# Design review: a nanobody against a bacterial nucleotidyl transferase domain

A phenylalanine on a helix was the most distinctive residue of this site, with methionine and leucine nearby and charged residues around them. The target was a bacterial polymerase nucleotidyl transferase domain-containing protein, and the binder was a nanobody. All structures and outcomes here are model predictions, plausible but untested by experiment.

Target sequence: MNKSEIIEILKTLKPQYQQEGMNIVGLFGSFARGEEKSDSDVDIVYEIEKGKTFSMFKYLKYLADLEKSLQHKVDLVRAETIKTDLKPYIYKDMIYV

Starting nanobody: QVQLQESGGGLVQAGGSLRLSCAASGNTSSILIMGWYRQAPGKERELVAGILSTGRTDYADSVKGRFTISRDNAKNTVYLQMNSLKPEDTAVYYCAVGLDLSTYSDDDVDYWGQGTQVTVSS

This is the structural model for those sequences.
């Protein structure tokens, strides 16, 4: 599975997740750069609608749904918690969904 | 349709260890997530750790590196190994189960255990 196939799936899921306040932002990491290996994680940035709560149990349910849909391990990263010194590395190559 | 039974709580000195167990019975085939919540007096119940049927885990920041969640799918049992315990870990610990999204559950947790007390003395 390449980045184009991943982006198509994320675009399909985005409106469904957004109804519950979970917004897929983009794909980053090795898949976004086209440097993935067979054991690479799919790295995804998401954000939560202001005023919504988001439990870690809900996080795990989304993680499981994404891993099932993408057939890869997923690293699901919350935009609001990204450390300032990591932002350039994450957003530099990110493909927005 | 899922019953949860916790065990392993108790009193321990700071720096000590405890291992919690939670066995699920009943209609267990739809279980996606097993995990542990805790509630200290006067505080909201919070997630401590969760584990997917695939073995993927997540932890609260306050317990990362000290607690390890594991799961035996054949026994429908989840474990929480708690090391380097601190007085702030004192709480009632609840086993929690989440079913997969295909069951259309809106709740984060579908079934709760009765809770087991963990007390960490300084």
């Amino acid at each position: 599975m390449n980045k184009s196939e991943i982006i198509e799936i994320l675009k399909t899921l985005k409106p469904q997740y957004q109804q519950e306040g979970m917004n897929i932002v983009g794909l980053f990491g090795s898949f976004a750069r086209g440097e993935e290996k067979s054991d690479s994680d799919v790295d995804i940035v998401y954000e939560i609608e202001k005023g919504k709560t988001f439990s870690m149990f809900k996080y795990l349910k989304y993680l499981a749904d994404l891993e099932k849909s993408l057939q890869h391990k997923v690293d699901l990263v919350r935009a609001e918690t990204i450390k300032t010194d990591l932002k350039p590395y994450i957003y530099k190559d990110m493909i927005y969904v | 349709q899922v019953q949860l039974q916790e065990s392993g709580g108790g009193l321990v000195q700071a720096g000590g260890s405890l291992r919690l167990s939670c066995a699920a019975s009943g209609n267990t085939s739809s279980i996606l997530i097993m995990g542990w919540y805790r509630q200290a007096p006067g505080k909201e119940r919070e997630l401590v750790a969760g584990i997917l049927s695939t073995g993927r885990t997540d932890y609260a920041d306050s317990v990362k590196g000290r607690f390890t969640i594991s799961r035996d799918n054949a026994k429908n049992t989840v474990y929480l190994q708690m090391n380097s315990l601190k007085p702030e870990d004192t709480a009632v610990y609840y086993c929690a189960v989440g079913l997969d999204l295909s069951t259309y559950s809106d709740d984060d947790v579908d079934y709760w255990g009765q809770g087991t007390q963990v007390t960490v003395s300084s």

Numbering is sequential along each chain, with no antibody scheme. At the start, the binder's Ile33, Tyr37, Leu47, Asp108 and Val109 surrounded target Phe57, while its Arg56 paired with target Glu67. Every mutation was in the nanobody, and each mutant was built on and compared with the current lead.

## Asp58 to Ala and Thr103 to Leu

Asp58 in CDR2 lay against target Met56 and Tyr59, while Thr103 in CDR3 had no lasting contact. Predicted affinity increased, and both mutations were kept. Ala58 added target Leu60 to its contacts, and Leu103 rested on target Tyr62 and hydrogen-bonded through its backbone to target Lys58. Removing a charge from a greasy patch and adding nonpolar contact could each have helped.

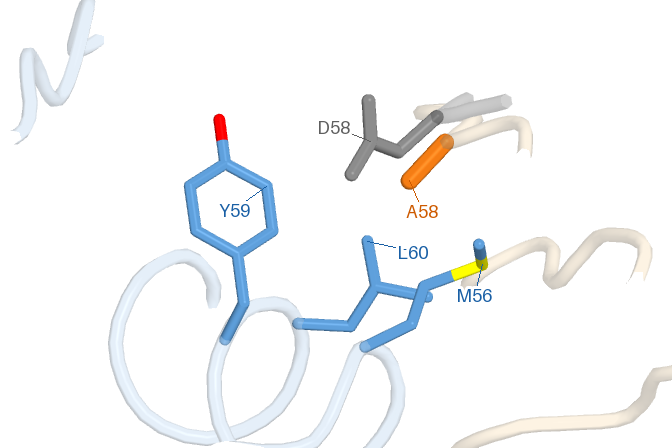
Asp58 to Ala beside target Met56, Tyr59 and Leu60, with the old side chain gray, the new one orange and target residues blue. These views use one predicted model apiece and draw its polar contacts as dashes; the discussion ignores those that don't recur across predictions.

## Gly98 to Ser

Gly98 in CDR3 only grazed target Phe57. The mutant was a better predicted binder and became the current lead. Ser98 fitted against that ring and hydrogen-bonded to target Lys61, although binder Asp108 lost a salt bridge to target Lys58. Serine probably filled a small gap while giving the lysine a polar partner.

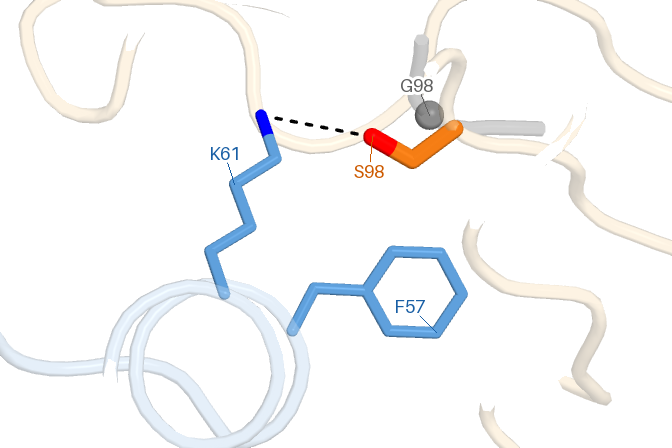
Gly98 to Ser with target Phe57 and Lys61.

## Arg56 to Leu and Leu103 to Ile

Arg56 in CDR2 touched target Leu63, formed a salt bridge with Glu67 and hydrogen-bonded to the Val74 backbone. Leu103 by now lay against target Tyr17, Lys61, Tyr62 and Asp65. The pair was predicted to be very harmful and was dropped. Leu56 kept only the Leu63 contact, Ile103 lost Asp65, and binder Leu32 and Leu52 left target Ala64. Losing the arginine's polar bonds was a likely cause, though it was not tested separately.

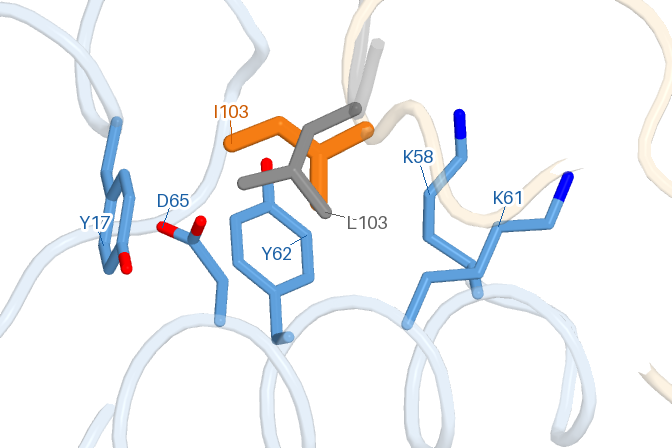
Leu103 to Ile with target Tyr17, Lys58, Lys61, Tyr62 and Asp65.

## Gly50 to Thr and Tyr104 to Phe

Gly50 in CDR2 brushed target Met56, Phe57 and Leu60, and Tyr104 in CDR3 rested on target Gln16 and Glu20. Predicted affinity decreased sharply, so the current lead stood. The model could not place the mutant reliably. Threonine may have crowded the snug space at position 50, but the missing tyrosine hydroxyl could also have mattered.

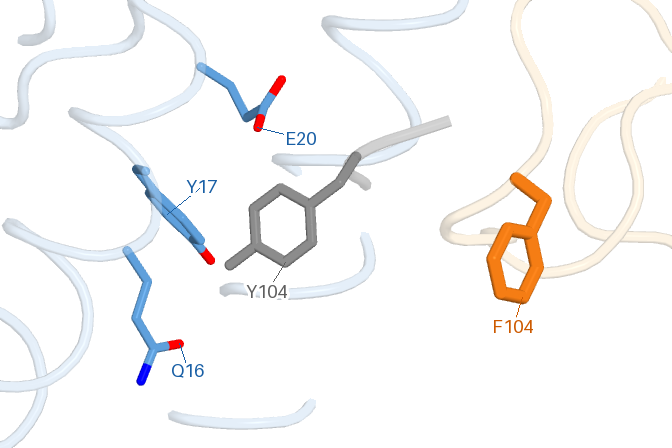
Tyr104 to Phe, overlaid on the earlier pose, near target Gln16, Tyr17 and Glu20.

## Gly50 to Arg and Leu103 to His

Gly50 sat close to target Met56, Phe57 and Leu60, while Leu103 lay among target Tyr17, Lys61, Tyr62 and Asp65. This mutant was a far poorer predicted binder and was set aside. Again, no dependable binding position emerged. Both Gly50 replacements were consistent with a lack of room, although here a polar histidine had also replaced a well-seated leucine.

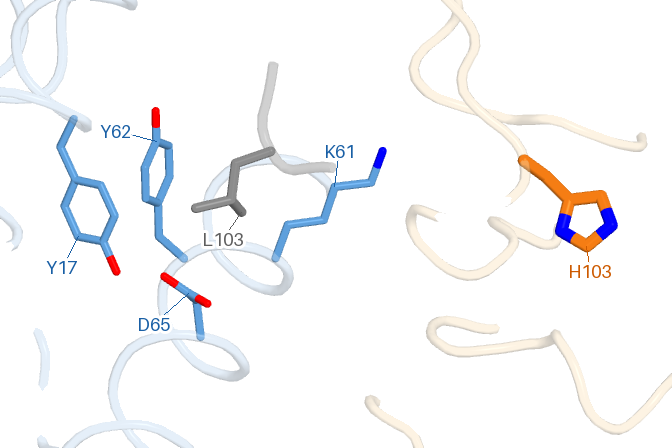
Leu103 to His, overlaid on the earlier pose, among target Tyr17, Lys61, Tyr62 and Asp65.

## Ile33 to Tyr and Tyr104 to His

Ile33 in CDR1 spanned target Phe57, Leu60 and Lys61, and Tyr104 met target Gln16 and Glu20. The mutations were predicted to destabilize the complex severely, and neither was kept. His104 hydrogen-bonded to Glu20, but Tyr33 lost Lys61, and binder Tyr37 and Ser98 no longer lay against Phe57. The larger ring at position 33 may have pushed the core apart, despite new CDR3 contacts.

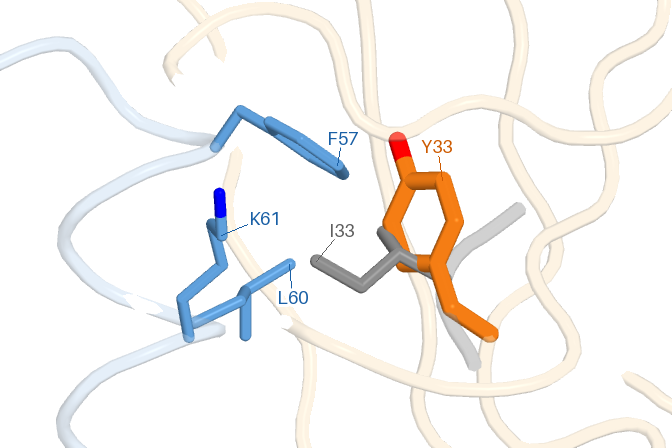
Ile33 to Tyr with target Phe57, Leu60 and Lys61.

## Ala58 to Leu

Ala58 nestled against target Met56, Tyr59 and Leu60. Predicted affinity decreased, and alanine stayed. Leu58 lost the Tyr59 contact, and binder Arg56 came close to the similarly positive target Lys73. As the only mutation, it suggested that leucine was too large for this spot, despite its suitable chemistry.

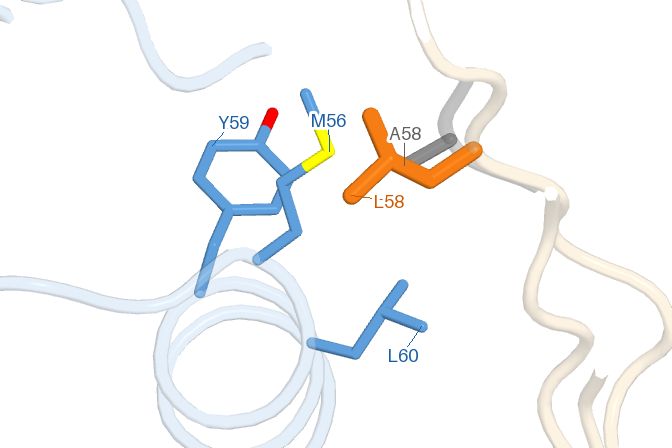
Ala58 to Leu beside target Met56, Tyr59 and Leu60.

## Ser102 to Gly and Tyr104 to Asn

Ser102 in CDR3 had no consistent contact, while Tyr104 leaned on target Gln16 and Glu20. Together the mutations were predicted to be helpful, and both entered the current lead. Gly102 skimmed target Lys61, Asn104 kept Glu20, and binder Leu32 settled against Lys61. A more flexible loop with a smaller polar side chain may have seated better, but the contributions could not be separated.

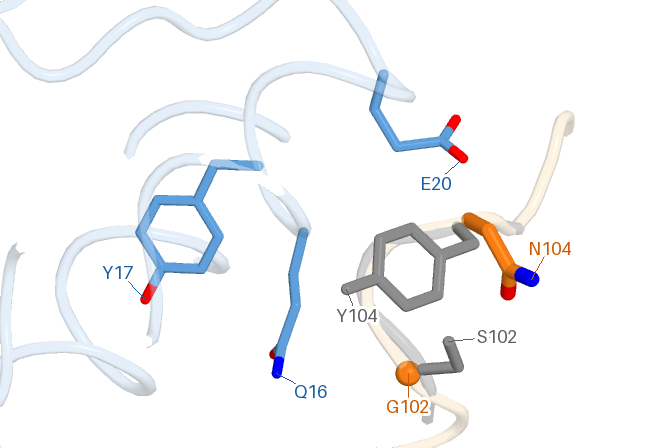
Tyr104 to Asn and Ser102 to Gly, with target Gln16, Tyr17 and Glu20.

## Leu52 to Phe and Ala58 to Arg

Leu52 in CDR2 covered target Leu60 and Ala64, and Ala58 touched target Met56, Tyr59 and Leu60. The result was a much poorer predicted binder, which was discarded. Phe52 shifted from Leu60 toward target Leu63 and Glu67, Arg58 retained only Leu60, and binder Ser98 lost its bond to target Lys61. The added bulk probably displaced the nanobody, and new salt bridges elsewhere did not compensate.

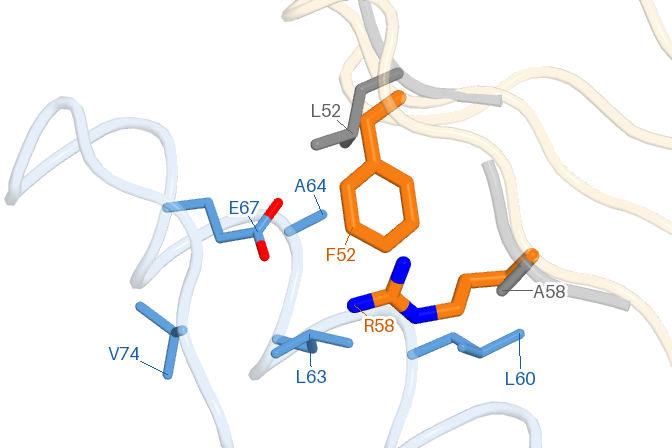
Leu52 to Phe and Ala58 to Arg, with the earlier binder overlaid on the new pose, near target Leu60, Leu63, Ala64, Glu67 and Val74.

## Leu32 to Ser and Leu99 to Phe

Leu32 in CDR1 rested on target Lys61, which Leu99 in CDR3 scarcely reached. A large decrease in predicted affinity followed, leaving the current lead unchanged. Neither new residue held a contact, and binder Arg56 approached target Lys73. Serine probably could not cover the lysine's hydrocarbon stem as leucine had, though Phe99 may have shared the cost.

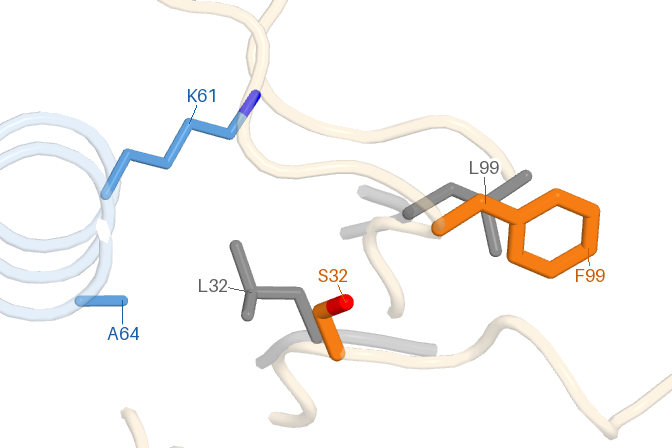
Leu32 to Ser and Leu99 to Phe, with target Lys61 and Ala64.

## Ile33 to Phe and Tyr59 to Ser

Ile33 contacted target Phe57, Leu60 and Lys61, while the binder's Tyr59 lightly touched target Met56. The pair was predicted to destabilize the complex greatly and was rejected. Ser59 kept the faint contact, but Phe33 lost Lys61, and binder Tyr37 and Ala96 came away from Phe57. The resemblance to the Tyr33 mutant suggested that an aromatic ring fitted poorly here.

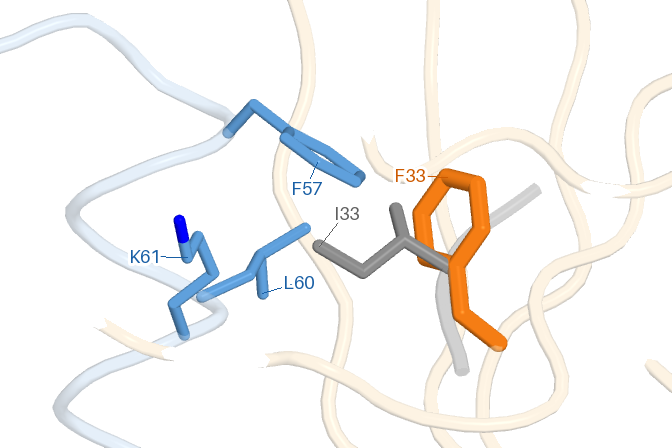
Ile33 to Phe with target Phe57, Leu60 and Lys61.

## Ile33 to Val and Leu103 to Ile

Ile33 and Leu103 both touched target Lys61, the former alongside Phe57 and Leu60, the latter alongside Tyr17, Tyr62 and Asp65. These conservative mutations were predicted to be harmful and were not retained. Each residue lost Lys61 while keeping its other partners. Reach and shape therefore seemed to matter beyond hydrophobicity alone.

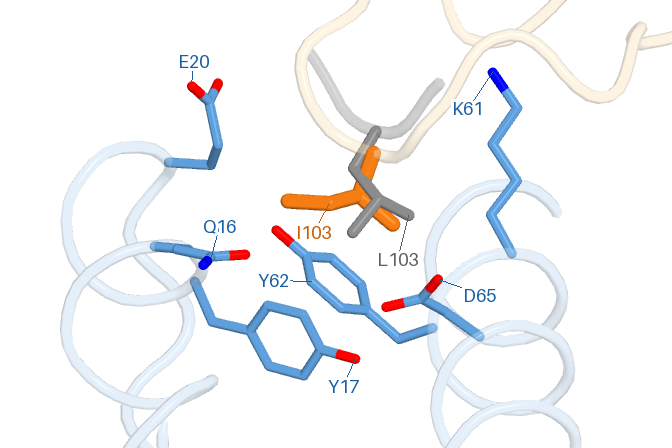
Leu103 to Ile with target Gln16, Tyr17, Glu20, Lys61, Tyr62 and Asp65.

## Ser105 to Asp

Ser105 in CDR3 hydrogen-bonded through its backbone to target Lys58. The mutation was predicted to be harmless but brought no gain, so serine remained. Asp105 made the same bond and no salt bridge, which probably explained why the side chain mattered little.

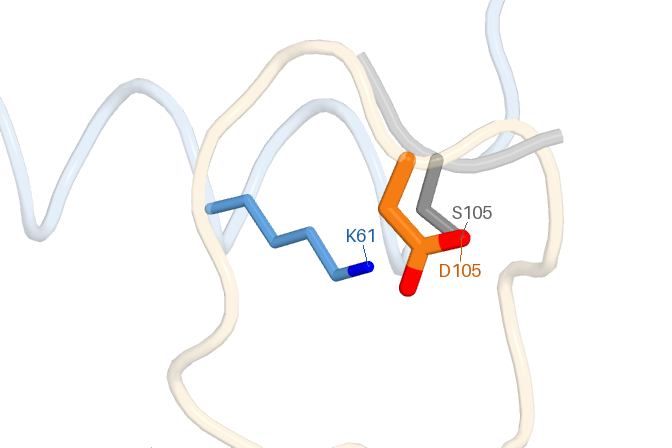
Ser105 to Asp near target Lys61.

## Thr57 to Ile and Gly102 to Asn

Thr57 in CDR2 and Gly102 had only glancing contacts, with target Leu60 and Lys61 respectively. The mutant was a poorer predicted binder and went no further. Both contacts stayed faint, while binder Leu32 left Lys61 and binder Asp108 gained a salt bridge to target Lys58. These shifts did not clearly explain the result.

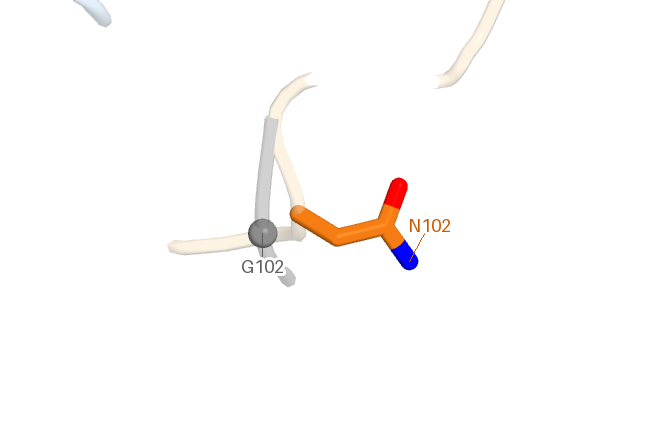
Gly102 to Asn, with no target residue near enough to be drawn.

## Ala58 to Val and Gly102 to Pro

Ala58 sat on target Met56, Tyr59 and Leu60, and Gly102 grazed target Lys61. Predicted affinity was essentially unchanged, and the current lead was retained. Val58 preserved alanine's contacts, while Pro102 had no steady partner. Valine apparently fitted where leucine had not, and position 102 did not seem to require glycine's flexibility, although opposing effects could have cancelled.

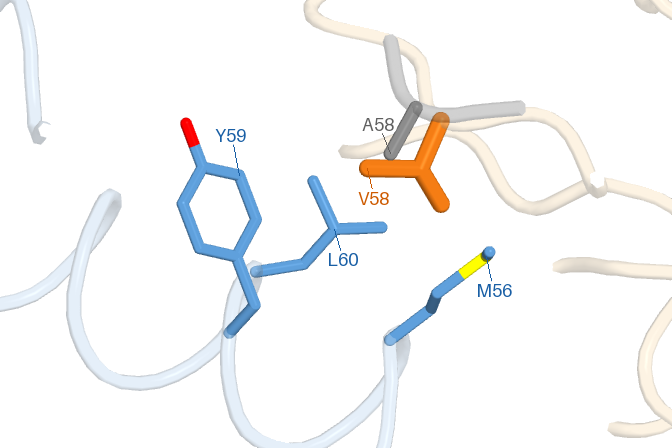
Ala58 to Val beside target Met56, Tyr59 and Leu60.

## Gly35 to Gln and Val109 to Thr

Gly35 in CDR1 just reached target Phe57, and Val109 in CDR3 pressed against it. The combination was predicted to be strongly harmful and was abandoned. Gln35 met the ring, but Thr109, Tyr37 and Ala96 of the binder lost it. Glutamine may have taken up space the ring needed, while threonine made its surroundings more polar.

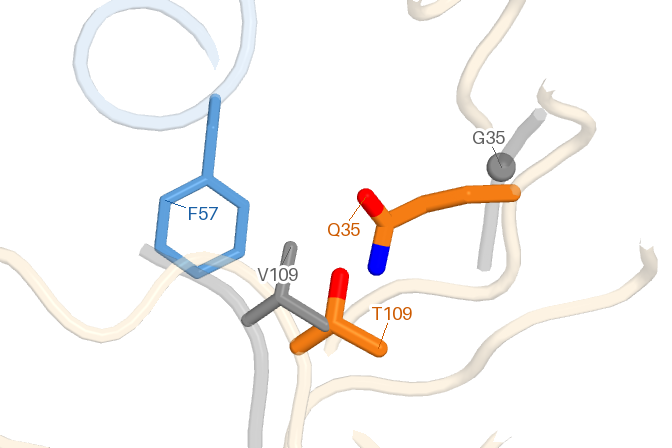
Gly35 to Gln and Val109 to Thr around target Phe57.

## Leu99 to Tyr and Leu103 to Ile

Leu99 brushed target Lys61, and Leu103 lay against target Tyr17, Lys61, Tyr62 and Asp65. Predicted affinity decreased, so neither mutation was adopted. Tyr99 remained peripheral and Ile103 kept leucine's partners, but binder Leu32 lost Lys61. The contacts offered little further explanation. Every mutant containing Ile103 fared worse, though each carried another mutation.

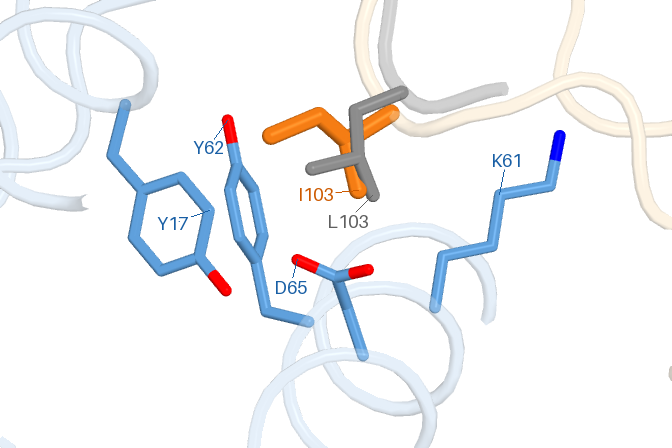
Leu103 to Ile with target Tyr17, Lys61, Tyr62 and Asp65.

## The resulting design

The best design combined Asp58 to Ala, Gly98 to Ser, Ser102 to Gly, Thr103 to Leu and Tyr104 to Asn. It was a far better predicted binder than the starting nanobody, with moderate confidence in its modelled interface.

Final nanobody: QVQLQESGGGLVQAGGSLRLSCAASGNTSSILIMGWYRQAPGKERELVAGILSTGRTAYADSVKGRFTISRDNAKNTVYLQMNSLKPEDTAVYYCAVSLDLGLNSDDDVDYWGQGTQVTVSS

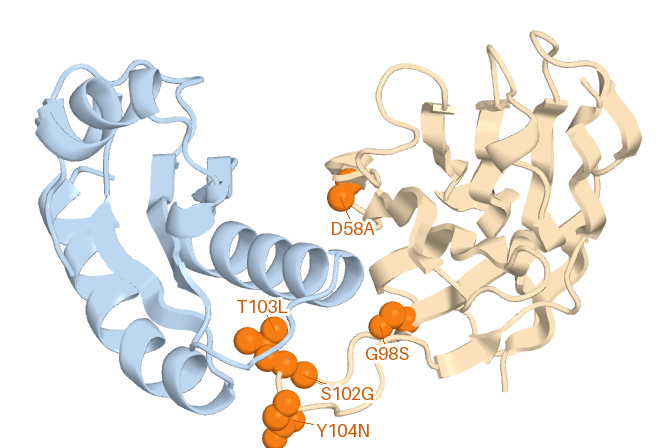
The final complex, with the target pale blue, the binder pale orange and side chains that differ from the start as orange spheres.

## What this target wants

The predictions favored a close-fitting, largely nonpolar pocket for target Phe57, lined by binder Ile33, Tyr37, Leu47, Ala96 and Val109, with Asp108 hydrogen-bonding to target Ser55 at its edge. Target Lys61 suited aliphatic cover from binder Leu32, Ile33 and Leu103, plus a hydrogen bond from Ser98, the only gain traced to a single mutation.

In CDR2, they favored alanine or valine at 58 against target Met56, Tyr59 and Leu60, leucine at 52, and arginine at 56 to engage target Glu67 and the Val74 backbone. In CDR3, they favored leucine at 103 against target Tyr17 and Tyr62, and glycine at 102 together with asparagine at 104.

The predictions argued against aromatic rings at binder positions 33, 52 and 99, long side chains at 58, replacing glycine at 35 or 50, and polar residues at 32 or 109. Most of these warnings came from paired mutations and remained tentative. New salt bridges elsewhere did not make up for disturbed packing around target Phe57 and Lys61.